The target's only tyrosine sits in a loop between helices, on a surface that mixes polar side chains with a small hydrophobic patch. The target is an RNA polymerase alpha subunit C-terminal domain-containing protein from Leptolyngbyales, and the binder is an antibody Fv. All structures and binding outcomes here are predictions, with no measurements behind them.

Target sequence: MNNPVHPLLQTTAIEALELSMQAHGFLKRSQIHTIADLLNYTQEDLRILDPSSAHEVITALHERLGIALPQAAGDLDDQMA

Starting Fv: VH: QVQLQESGPGLVKPSETLSLTCTVSGFSISGYHLHWVRQAPGKGLEWLGVIYISGETYYNTPFTSRLTISVDTSKNQFSLKLSSVTAADTAVYYCARDRAGGLDHWGQGTLVTVSS VL: EIVLTQSPDFQSVTPKEKVTITCRASQSVGKILHWYQQKPDQSPKLLIKHASSLLSGIPSRFSGSGSGTDFTLTINSLEAEDAATYYCQQYIDGKGTFGQGTKLEIK

Modelled complex:
């Protein structure tokens, strides 16, 4: 595992994003507890799950950790489905 | 190519431990939540449990005293142990990968028969 | 302990008809509700995640809707290949449950 961010992301809690109580609650309800969990989601996934919190989460991930989630599922492993 | 495959004995005696391994390829198990699901012949799907990326496990309530899910990241495998089996545990057992909450890839399933 | 109740248990339908399958949760699951198709002697296949998000490669005749406790899977113009058992699944609080299944047969 030579991705310099990936091993830390498996243990980095979503609290590192310093989200509002609403956005934090959204991630917890979705069983997203670490940054690694969040990286399995697309921006479209988040908007469908919670439209009111999605852009806060996407923005925090980018601004605080420098990570951009894919826009839609077709940008990931979903091409096999 | 994402693939999962269950393996283990097809026949287990009552009171013994059912032990299955899921071998995966095309992805690292350390990046996903991993599930076991079973289906008794002619019946619906029954969720058994999950092991999270963190290593935490959650089990369906009827199985909390009998079920263990574990991972071996060096072999890219995860496993199921179900102790004290009875005929009611006869089922097809599936392993599955959880991506964003959905079980997007499943093994082909393996039938385990519990017979006295 | 969230119970998912599907309706109907089974249905025999003519090709090209519109089919609606419902799933009711005993407690709100928000949008954390997924639909699976299982053909005889095959593994389940994820069709729709998050109530309404169609997976890549799934025909557009499938759609999903709902939030909270009441969810619907719709097949707008049934094809013979759609004969299968359909399951809803929720995954809140880290414990998944499946509905009892809805079997579709084609006339």
């Amino acid at each position: 595992m030579n991705n310099p961010v990936h091993p830390l992301l498996q243990t980095t809690a979503i609290e590192a994003l310093e989200l509002s109580m609403q956005a934090h609650g959204f991630l917890k309800r979705s069983q997203i507890h670490t940054i690694a969990d969040l990286l399995n989601y697309t921006q479209e996934d988040l908007r469908i799950l919670d439209p009111s919190s999605a852009h806060e989460v996407i923005t925090a991930l980018h601004e605080r950790l420098g990570i951009a989630l894919p826009q839609a599922a077709g940008d990931l492993d979903d091409q096999m489905a | 190519q994402v693939q999962l495959q269950e393996s283990g004995p097809g026949l287990v005696k009552p009171s013994e431990t059912l032990s299955l391994t899921c071998t995966v390829s095309g992805f690292s198990i350390s990046g996903y939540h991993l599930h076991w699901v079973r289906q008794a012949p002619g019946k619906g799907l029954e969720w058994l449990g999950v092991i999270y990326i963190s290593g935490e496990t959650y089990y369906n309530t009827p199985f909390t005293s009998r079920l263990t899910i574990s991972v071996d990241t060096s072999k890219n495998q995860f496993s199921l142990k179900l102790s004290s089996v009875t005929a009611a545990d006869t089922a097809v057992y599936y392993c599955a990968r959880d991506r964003a909450g959905g079980l997007d890839h499943w093994g082909q399933g393996t039938l385990v028969t519990v017979s006295s | 302990e969230i119970v998912l109740t599907q309706s109907p248990d089974f249905q025999s339908v003519t090709p090209k008809e519109k089919v609606t399958i419902t799933c009711r949760a005993s407690q709100s699951v928000g949008k954390i509700l997924h639909w699976y198709q299982q053909k005889p002697d095959q593994s389940p296949k994820l069709l729709i995640k998050h109530a309404s998000s169609l997976l890549s490669g799934i025909p557009s005749r499938f759609s999903g809707s709902g939030s909270g406790t009441d969810f619907t899977l719709t097949i707008n113009s049934l094809e013979a290949e759609d004969a299968a058992t359909y399951y809803c699944q929720q995954y809140i609080d880290g414990k998944g449950t499946f509905g009892q299944g809805t079997k579709l047969e084609i006339k």

Numbering runs sequentially along each chain and follows no antibody scheme. Binder residues are marked heavy or light, and all others belong to the target. Initially, the heavy loops cover target Gln10 and the stretch from Gln31 to Tyr41, while the light chain meets Ser30, Asp45, Ile48 and Leu49. Each variant is built on the incumbent, the best design so far.

## Variant 1

Per the predictions, heavy A100W + light K31M appears to compromise binding severely. In the incumbent, heavy Ala100 in CDR-H3 rests against target Tyr41, and light Lys31 in CDR-L1 lies across Ile48 and Leu49. The variant has no reliable pose. Tryptophan may crowd the tyrosine, or the lysine's charged tip may be missed. The starting design stays.

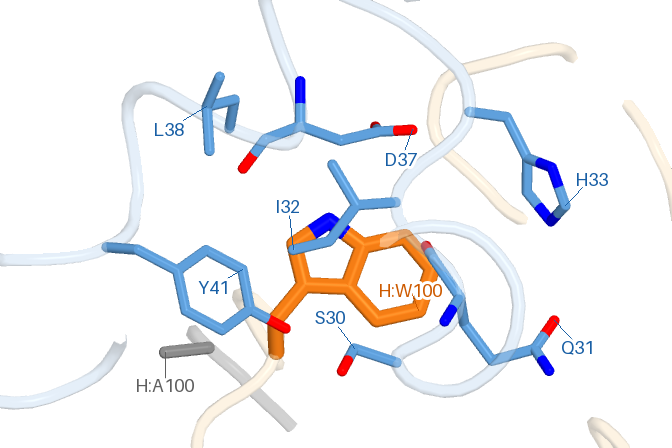
Heavy A100W overlaid on the incumbent's pose near target Asp37 and Tyr41, with the old side chain gray, the new one orange and target residues blue. In every panel, a dashed line is a polar contact in that particular model; the description keeps to bonds found in a majority of the models.

## Variant 2

Carrying heavy G31S + light K31D, the binder is predicted to bind far worse than the incumbent. Heavy Gly31 in CDR-H1 ordinarily hydrogen-bonds to target Asn40 through its backbone. No dependable complex emerges, but serine could restrict that backbone, and aspartate lacks the long hydrocarbon stem that light Lys31 offers Ile48 and Leu49.

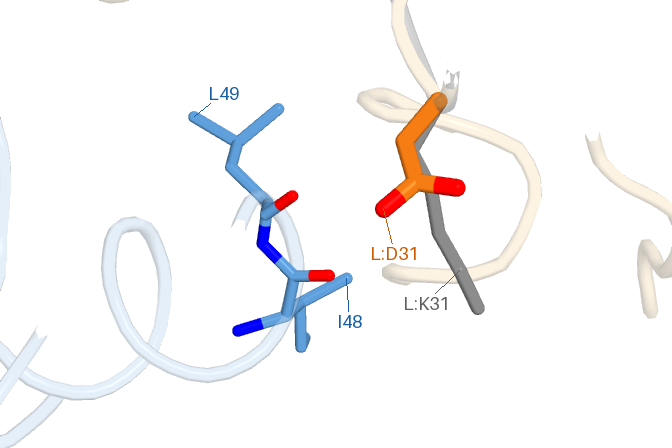
Light K31D overlaid on the incumbent's pose beside target Ile48 and Leu49.

## Variant 3

With heavy R97K + light H50Y, the binder is a much weaker predicted hit than the incumbent. Heavy Arg97 in CDR-H3 has no lasting target contact, whereas light His50 in CDR-L2 sits against Asp45 and Leu49. The new contacts are uncertain. The larger ring may fit poorly, or the arginine may support its own loop in a way lysine cannot.

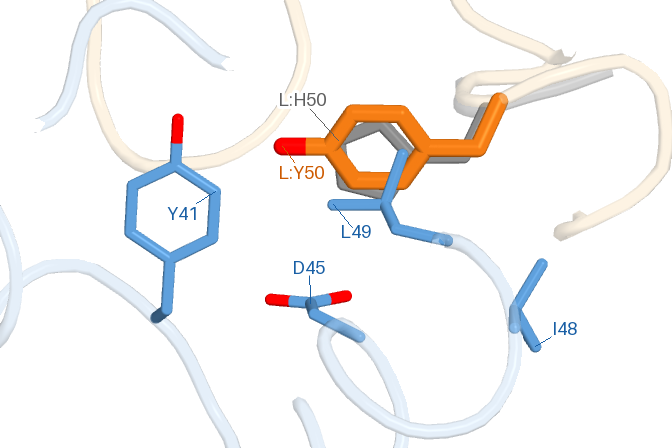
Light H50Y overlaid on the incumbent's pose near target Tyr41, Asp45, Ile48 and Leu49.

## Variant 4

Light Y91N + G94S is expected to leave the binder better able to bind the target. Both positions lie in CDR-L3. Light Ser94 hydrogen-bonds to target Gln31, which the glycine only grazes, while light position 91 stays marginal with either residue. The pose shifts, and light Lys31 trades packing against Ile48 for a hydrogen bond to its backbone. A hydroxyl suits the glutamine's amide and plausibly helps, though neither replacement is tested alone. Both carry forward.

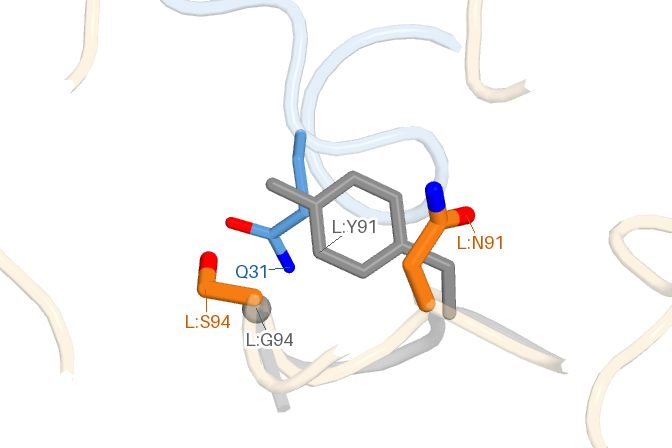
Light Y91N + G94S beside target Gln31.

## Variant 5

Modelled binding after heavy R99N + light K31F is far weaker. In the new incumbent, heavy Arg99 in CDR-H3 leans on target Asn40 and Leu76, and light Lys31 bonds to the Ile48 backbone while touching Leu49. The variant cannot be placed with confidence. Asparagine's shorter reach and phenylalanine's lack of a side-chain hydrogen-bond donor are both possible causes.

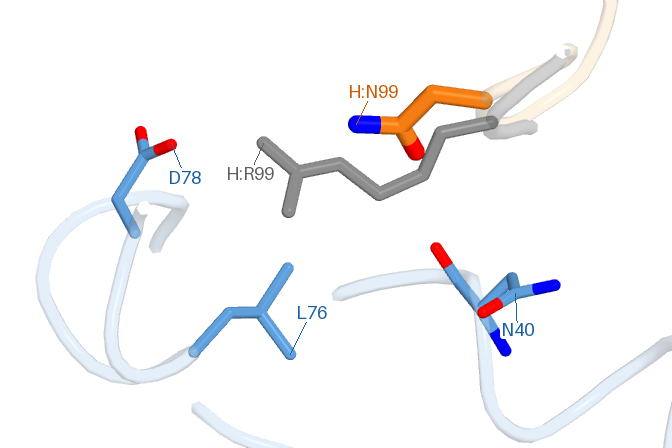
Heavy R99N overlaid on the incumbent's pose near target Asn40, Leu76 and Asp78.

## Variant 6

Per the calculations, heavy H33K + Y52F appears to boost binding. In CDR-H1, heavy His33 only skims target Asp37, whereas lysine reaches the Gln31 backbone with a hydrogen bond. In CDR-H2, heavy Tyr52 has by now little contact with Gln31, and phenylalanine settles against both Gln31 and target His33.

Target His33 also gains a hydrogen bond from heavy Glu56 and packing from heavy Tyr58. Light Lys31 reverts to packing against Ile48, heavy Ser30 loses its backbone bond to Gln10, and heavy Arg99 leaves Leu76. A closer fit around the Gln31 loop seems to outweigh these losses. Both replacements join the incumbent.

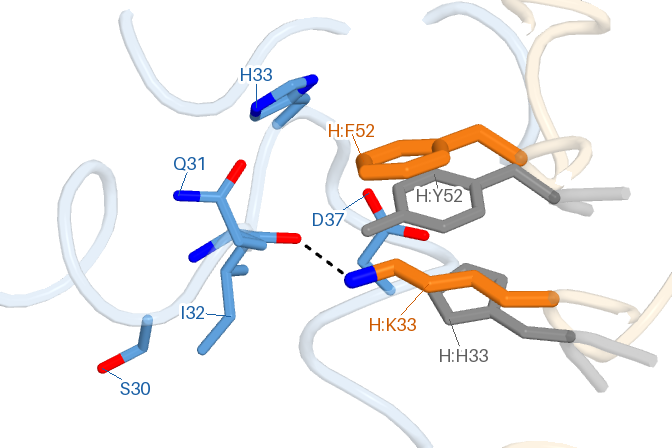
Heavy H33K + Y52F with target Gln31, His33 and Asp37.

## Variant 7

Carrying heavy I53L + Y58I, the binder is computed to bind far worse than the incumbent. In CDR-H2, heavy Ile53 touches target Gln10 and Ala36, but leucine keeps only Ala36. Heavy Ile58 loses the tyrosine's contact with target His33. Hydrogen bonds also disappear from heavy Glu56 to that histidine and from light Ile92 and Ser94 to Gln31, suggesting that side-chain shape here affects how both chains sit.

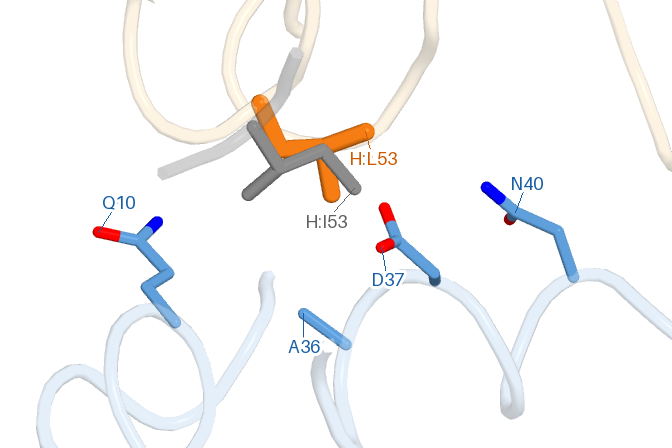
Heavy I53L among target Gln10, Ala36, Asp37 and Asn40.

## Variant 8

Heavy Y32V + K33Y gives a much weaker predicted hit than the incumbent. These CDR-H1 replacements remove the ring that lies against target Asn40 and the amine that bonds to the Gln31 backbone. No trustworthy pose results. Valine may be too small for the first role, and tyrosine too bulky for the second.

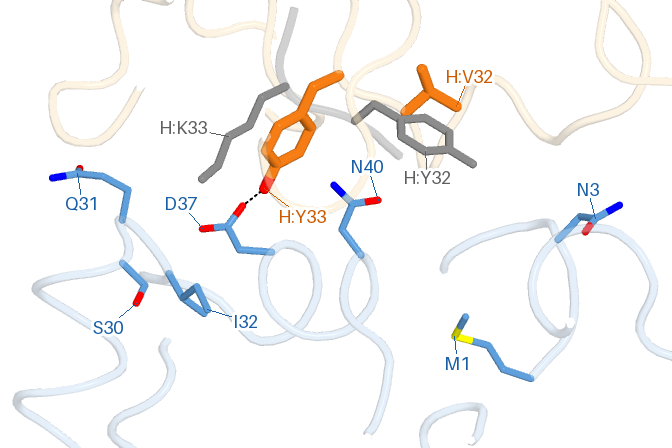
Heavy Y32V + K33Y near target Gln31, Asp37 and Asn40.

## Variant 9

Heavy S54G + light S28T is expected to leave the binder about as able to bind as before. Heavy Ser54 in CDR-H2 brushes target Gln10 and Thr34, and glycine brushes only Gln10. Light position 28 in CDR-L1 makes no persistent contact either way. Asp37 gains a salt bridge from heavy Lys33 and packing from heavy Ile53, without evident benefit. The incumbent stays.

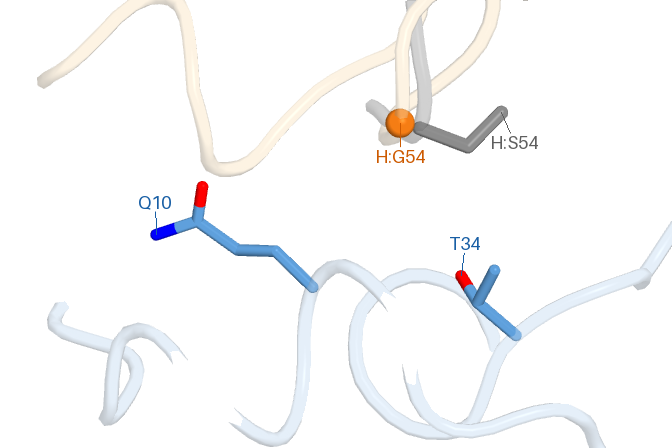
Heavy S54G beside target Gln10 and Thr34.

## Variant 10

Predicted binding after heavy F52L + light K31S is far weaker. Heavy Phe52 covers target Gln31 and His33, while leucine scarcely reaches the histidine. Light Ser31 likewise only grazes Ile48 and Leu49, giving up the lysine's packing against Ile48. Heavy Glu56 and Tyr58 release target His33, and light Ile92 loses its bond to Gln31. Both smaller side chains probably leave gaps.

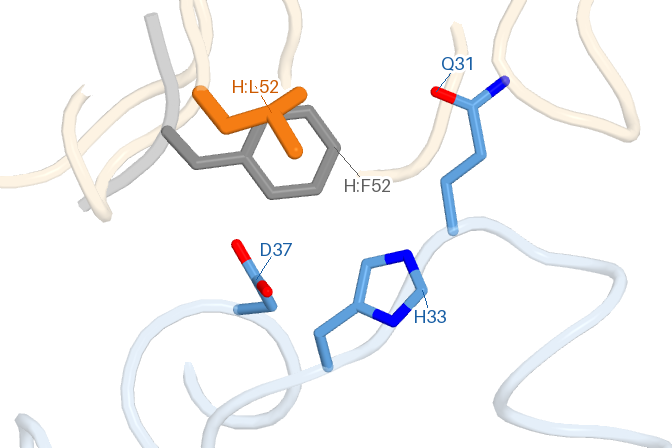
Heavy F52L with target Gln31, His33 and Asp37.

## Variant 11

Per the modelling, heavy Y58F + G101K appears to compromise binding badly. Heavy Gly101 in CDR-H3 hardly meets target Tyr41, whereas lysine contacts Tyr41 and Ser30 and bonds to the Ser30 backbone. Heavy Phe58, however, loses target His33, as does heavy Glu56. Heavy Lys33 leaves Gln31 for a salt bridge with Asp37, and light Ile92 leaves Arg29. The added contacts apparently cannot offset a looser hold on the Gln31 loop.

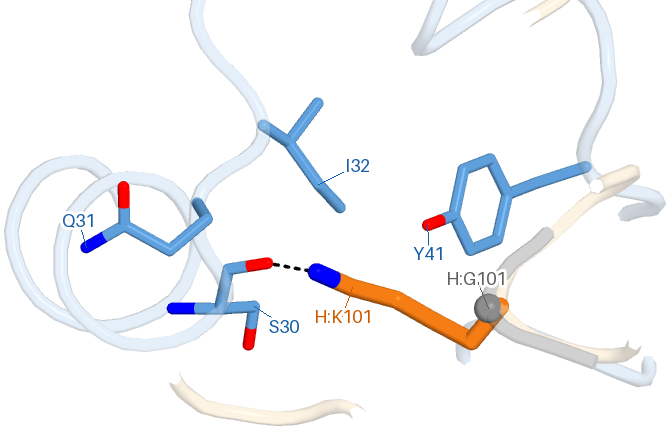
Heavy G101K near target Ser30, Gln31 and Tyr41.

## Variant 12

Carrying heavy S30L + light I32L, the binder is predicted to bind much like the incumbent. In CDR-H1, heavy Leu30 turns a faint touch on target Gln10 into packing against Val5 and Gln10, plus a backbone hydrogen bond. In CDR-L1, light Leu32 keeps target Ser30 and adds Leu49. Heavy Arg99 also regains Leu76. The contacts do not explain why nothing improves, and neither replacement is kept.

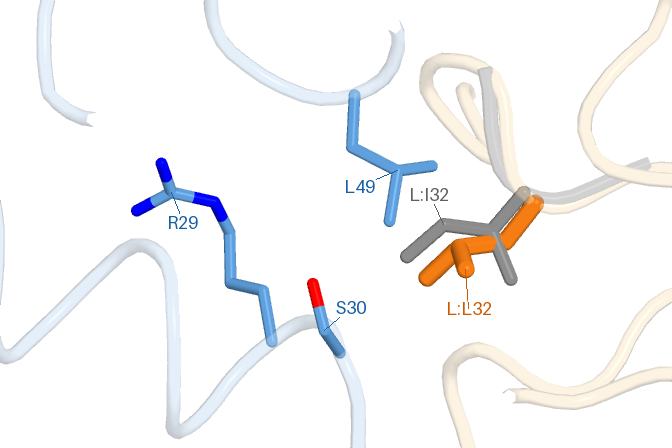
Light I32L with target Arg29, Ser30 and Leu49.

## Variant 13

With heavy S54R + R99F, the binder is a far weaker computed hit than the incumbent. Both original residues make only glancing contact, heavy Ser54 with target Gln10 and Thr34 and heavy Arg99 with Asn40. Even so, the variant finds no convincing pose. Such slight contacts do not account for the loss, though added bulk or altered loop shape might.

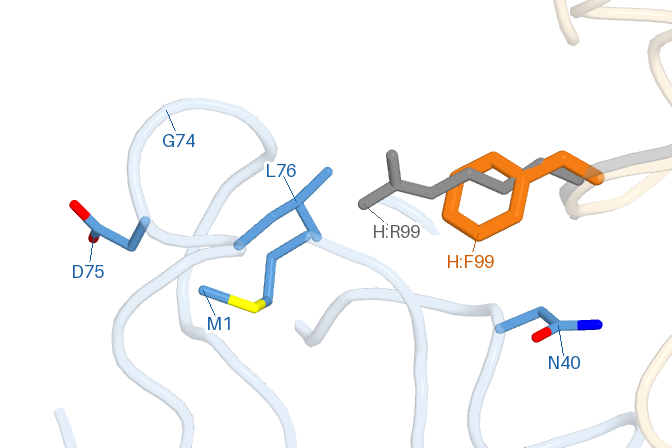
Heavy R99F near target Met1, Asn40 and Leu76.

## Variant 14

Light S28W + I32E is expected to leave the binder roughly as able to bind the target. Light Trp28 reaches target Arg29, where serine has no stable contact. Light Glu32 keeps the isoleucine's packing against target Ser30, adds a hydrogen bond to it and touches Leu49. Heavy Ser30 recovers its backbone bond to Gln10. This part of CDR-L1 seems tolerant of both bulk and charge, but the incumbent stays.

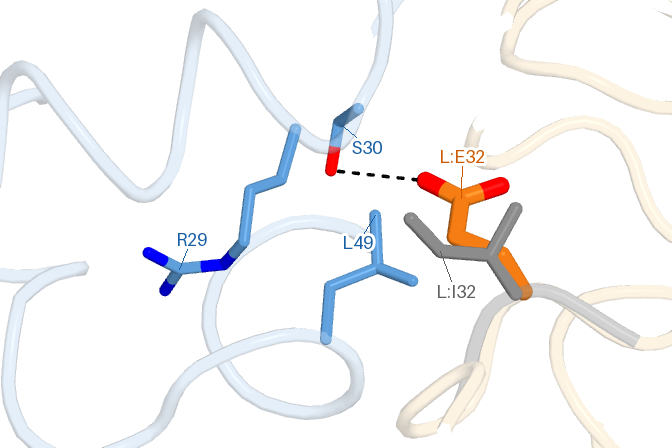
Light I32E with target Arg29, Ser30 and Leu49.

## Variant 15

Computed binding after heavy R97V + A100F is far weaker. Heavy Arg97 has no regular target partner, heavy Ala100 fits against Tyr41, and the variant's placement is unreliable. As in variant 1, an aromatic ring may overfill the alanine's space, but losing the arginine could equally disturb CDR-H3.

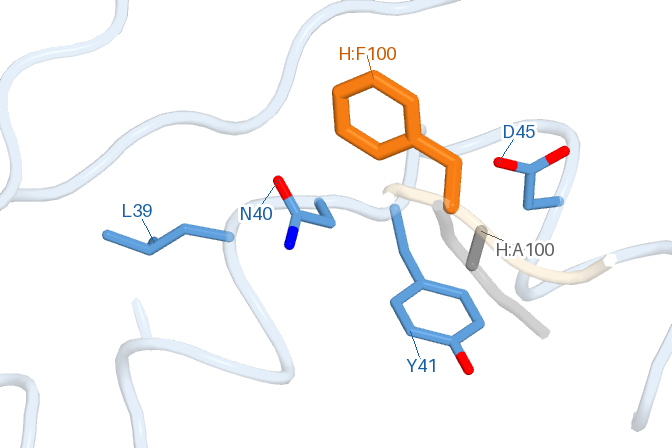
Heavy A100F overlaid on the incumbent's pose near target Asn40, Tyr41 and Asp45.

## Variant 16

Per the predictions, heavy R99S + light I32L appears to compromise binding sharply. The binder moves on the target. Heavy position 99 goes from skimming Asn40 to skimming Thr42, Ala72 and Ala73, and light position 32 goes from target Ser30 to Asn40. Since light I32L is tolerated in variant 12, suspicion falls on losing heavy Arg99, although the different pairings leave this an inference.

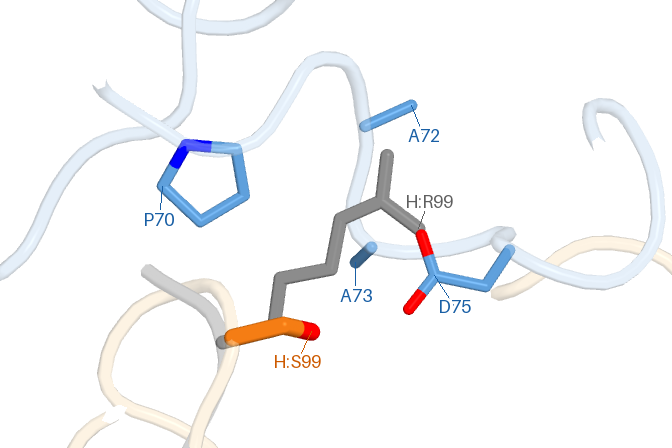
Heavy R99S near target Pro70, Ala72, Ala73 and Asp75, with the incumbent overlaid on the new pose.

## Variant 17

Carrying heavy Y32L + R97V, the binder is modelled as binding far worse than the incumbent. Heavy Leu32 retains little of the tyrosine's contact with target Asn40, and heavy position 97 remains without a steady partner. The backbones of heavy Arg99 and Gly101 gain bonds to Asn40 and Tyr41, and heavy Lys33 packs against Gln31. However, heavy Ile53 loses Ala36, and light Ile92 and Ser94 lose their bonds to Gln31. The loops seem to resettle at the expense of the light chain's grip.

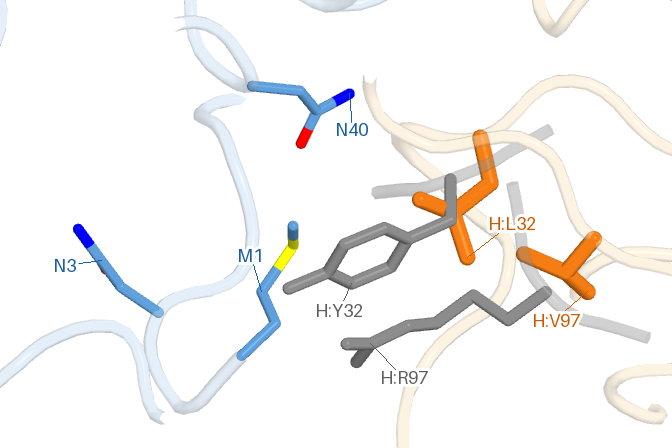
Heavy Y32L + R97V near target Met1, Asn3 and Asn40.

## What the predictions favor

The best design is variant 6, carrying heavy H33K + Y52F and light Y91N + G94S. It is predicted to bind far better than the starting Fv, with a confidently modelled interface.

Final Fv: VH: QVQLQESGPGLVKPSETLSLTCTVSGFSISGYKLHWVRQAPGKGLEWLGVIFISGETYYNTPFTSRLTISVDTSKNQFSLKLSSVTAADTAVYYCARDRAGGLDHWGQGTLVTVSS VL: EIVLTQSPDFQSVTPKEKVTITCRASQSVGKILHWYQQKPDQSPKLLIKHASSLLSGIPSRFSGSGSGTDFTLTINSLEAEDAATYYCQQNIDSKGTFGQGTKLEIK

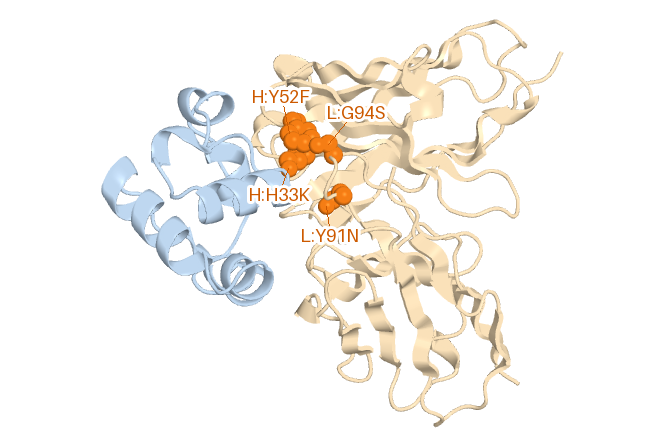
The final complex, with the target pale blue, the binder pale orange and side chains that differ from the start as orange spheres.

The predictions chiefly favor enclosing the target loop from Gln31 to His33 with both chains. Gln31 takes hydrogen bonds from a small hydroxyl at light 94, the backbone of light Ile92 and, at its own backbone, a long lysine at heavy 33. Target His33 suits phenylalanine at heavy 52, tyrosine at heavy 58 and a hydrogen-bonding glutamate at heavy 56.

Around that core, the favored design keeps heavy Gly31 and Tyr32 at target Asn40, branched heavy Ile53 at Gln10 and Ala36, and small heavy Ala100 at Tyr41. Light Lys31 and His50 cover the Ile48 and Leu49 patch, and light Lys49, a framework residue, forms a salt bridge with Asp45. Heavy 30 and light 28 and 32 accept some changes, as does heavy 54 with glycine, but extra contacts there bring no clear predicted gain.

Because replacements come in pairs, the cautions are provisional. The predictions argue against bulk at heavy 100 or 101, losing the rings at heavy 32, 52 or 58, and replacing light Lys31. They also favor keeping heavy Arg97 and Arg99 despite their scant contact, and avoiding new contacts that cost the hold on target Gln31 and His33.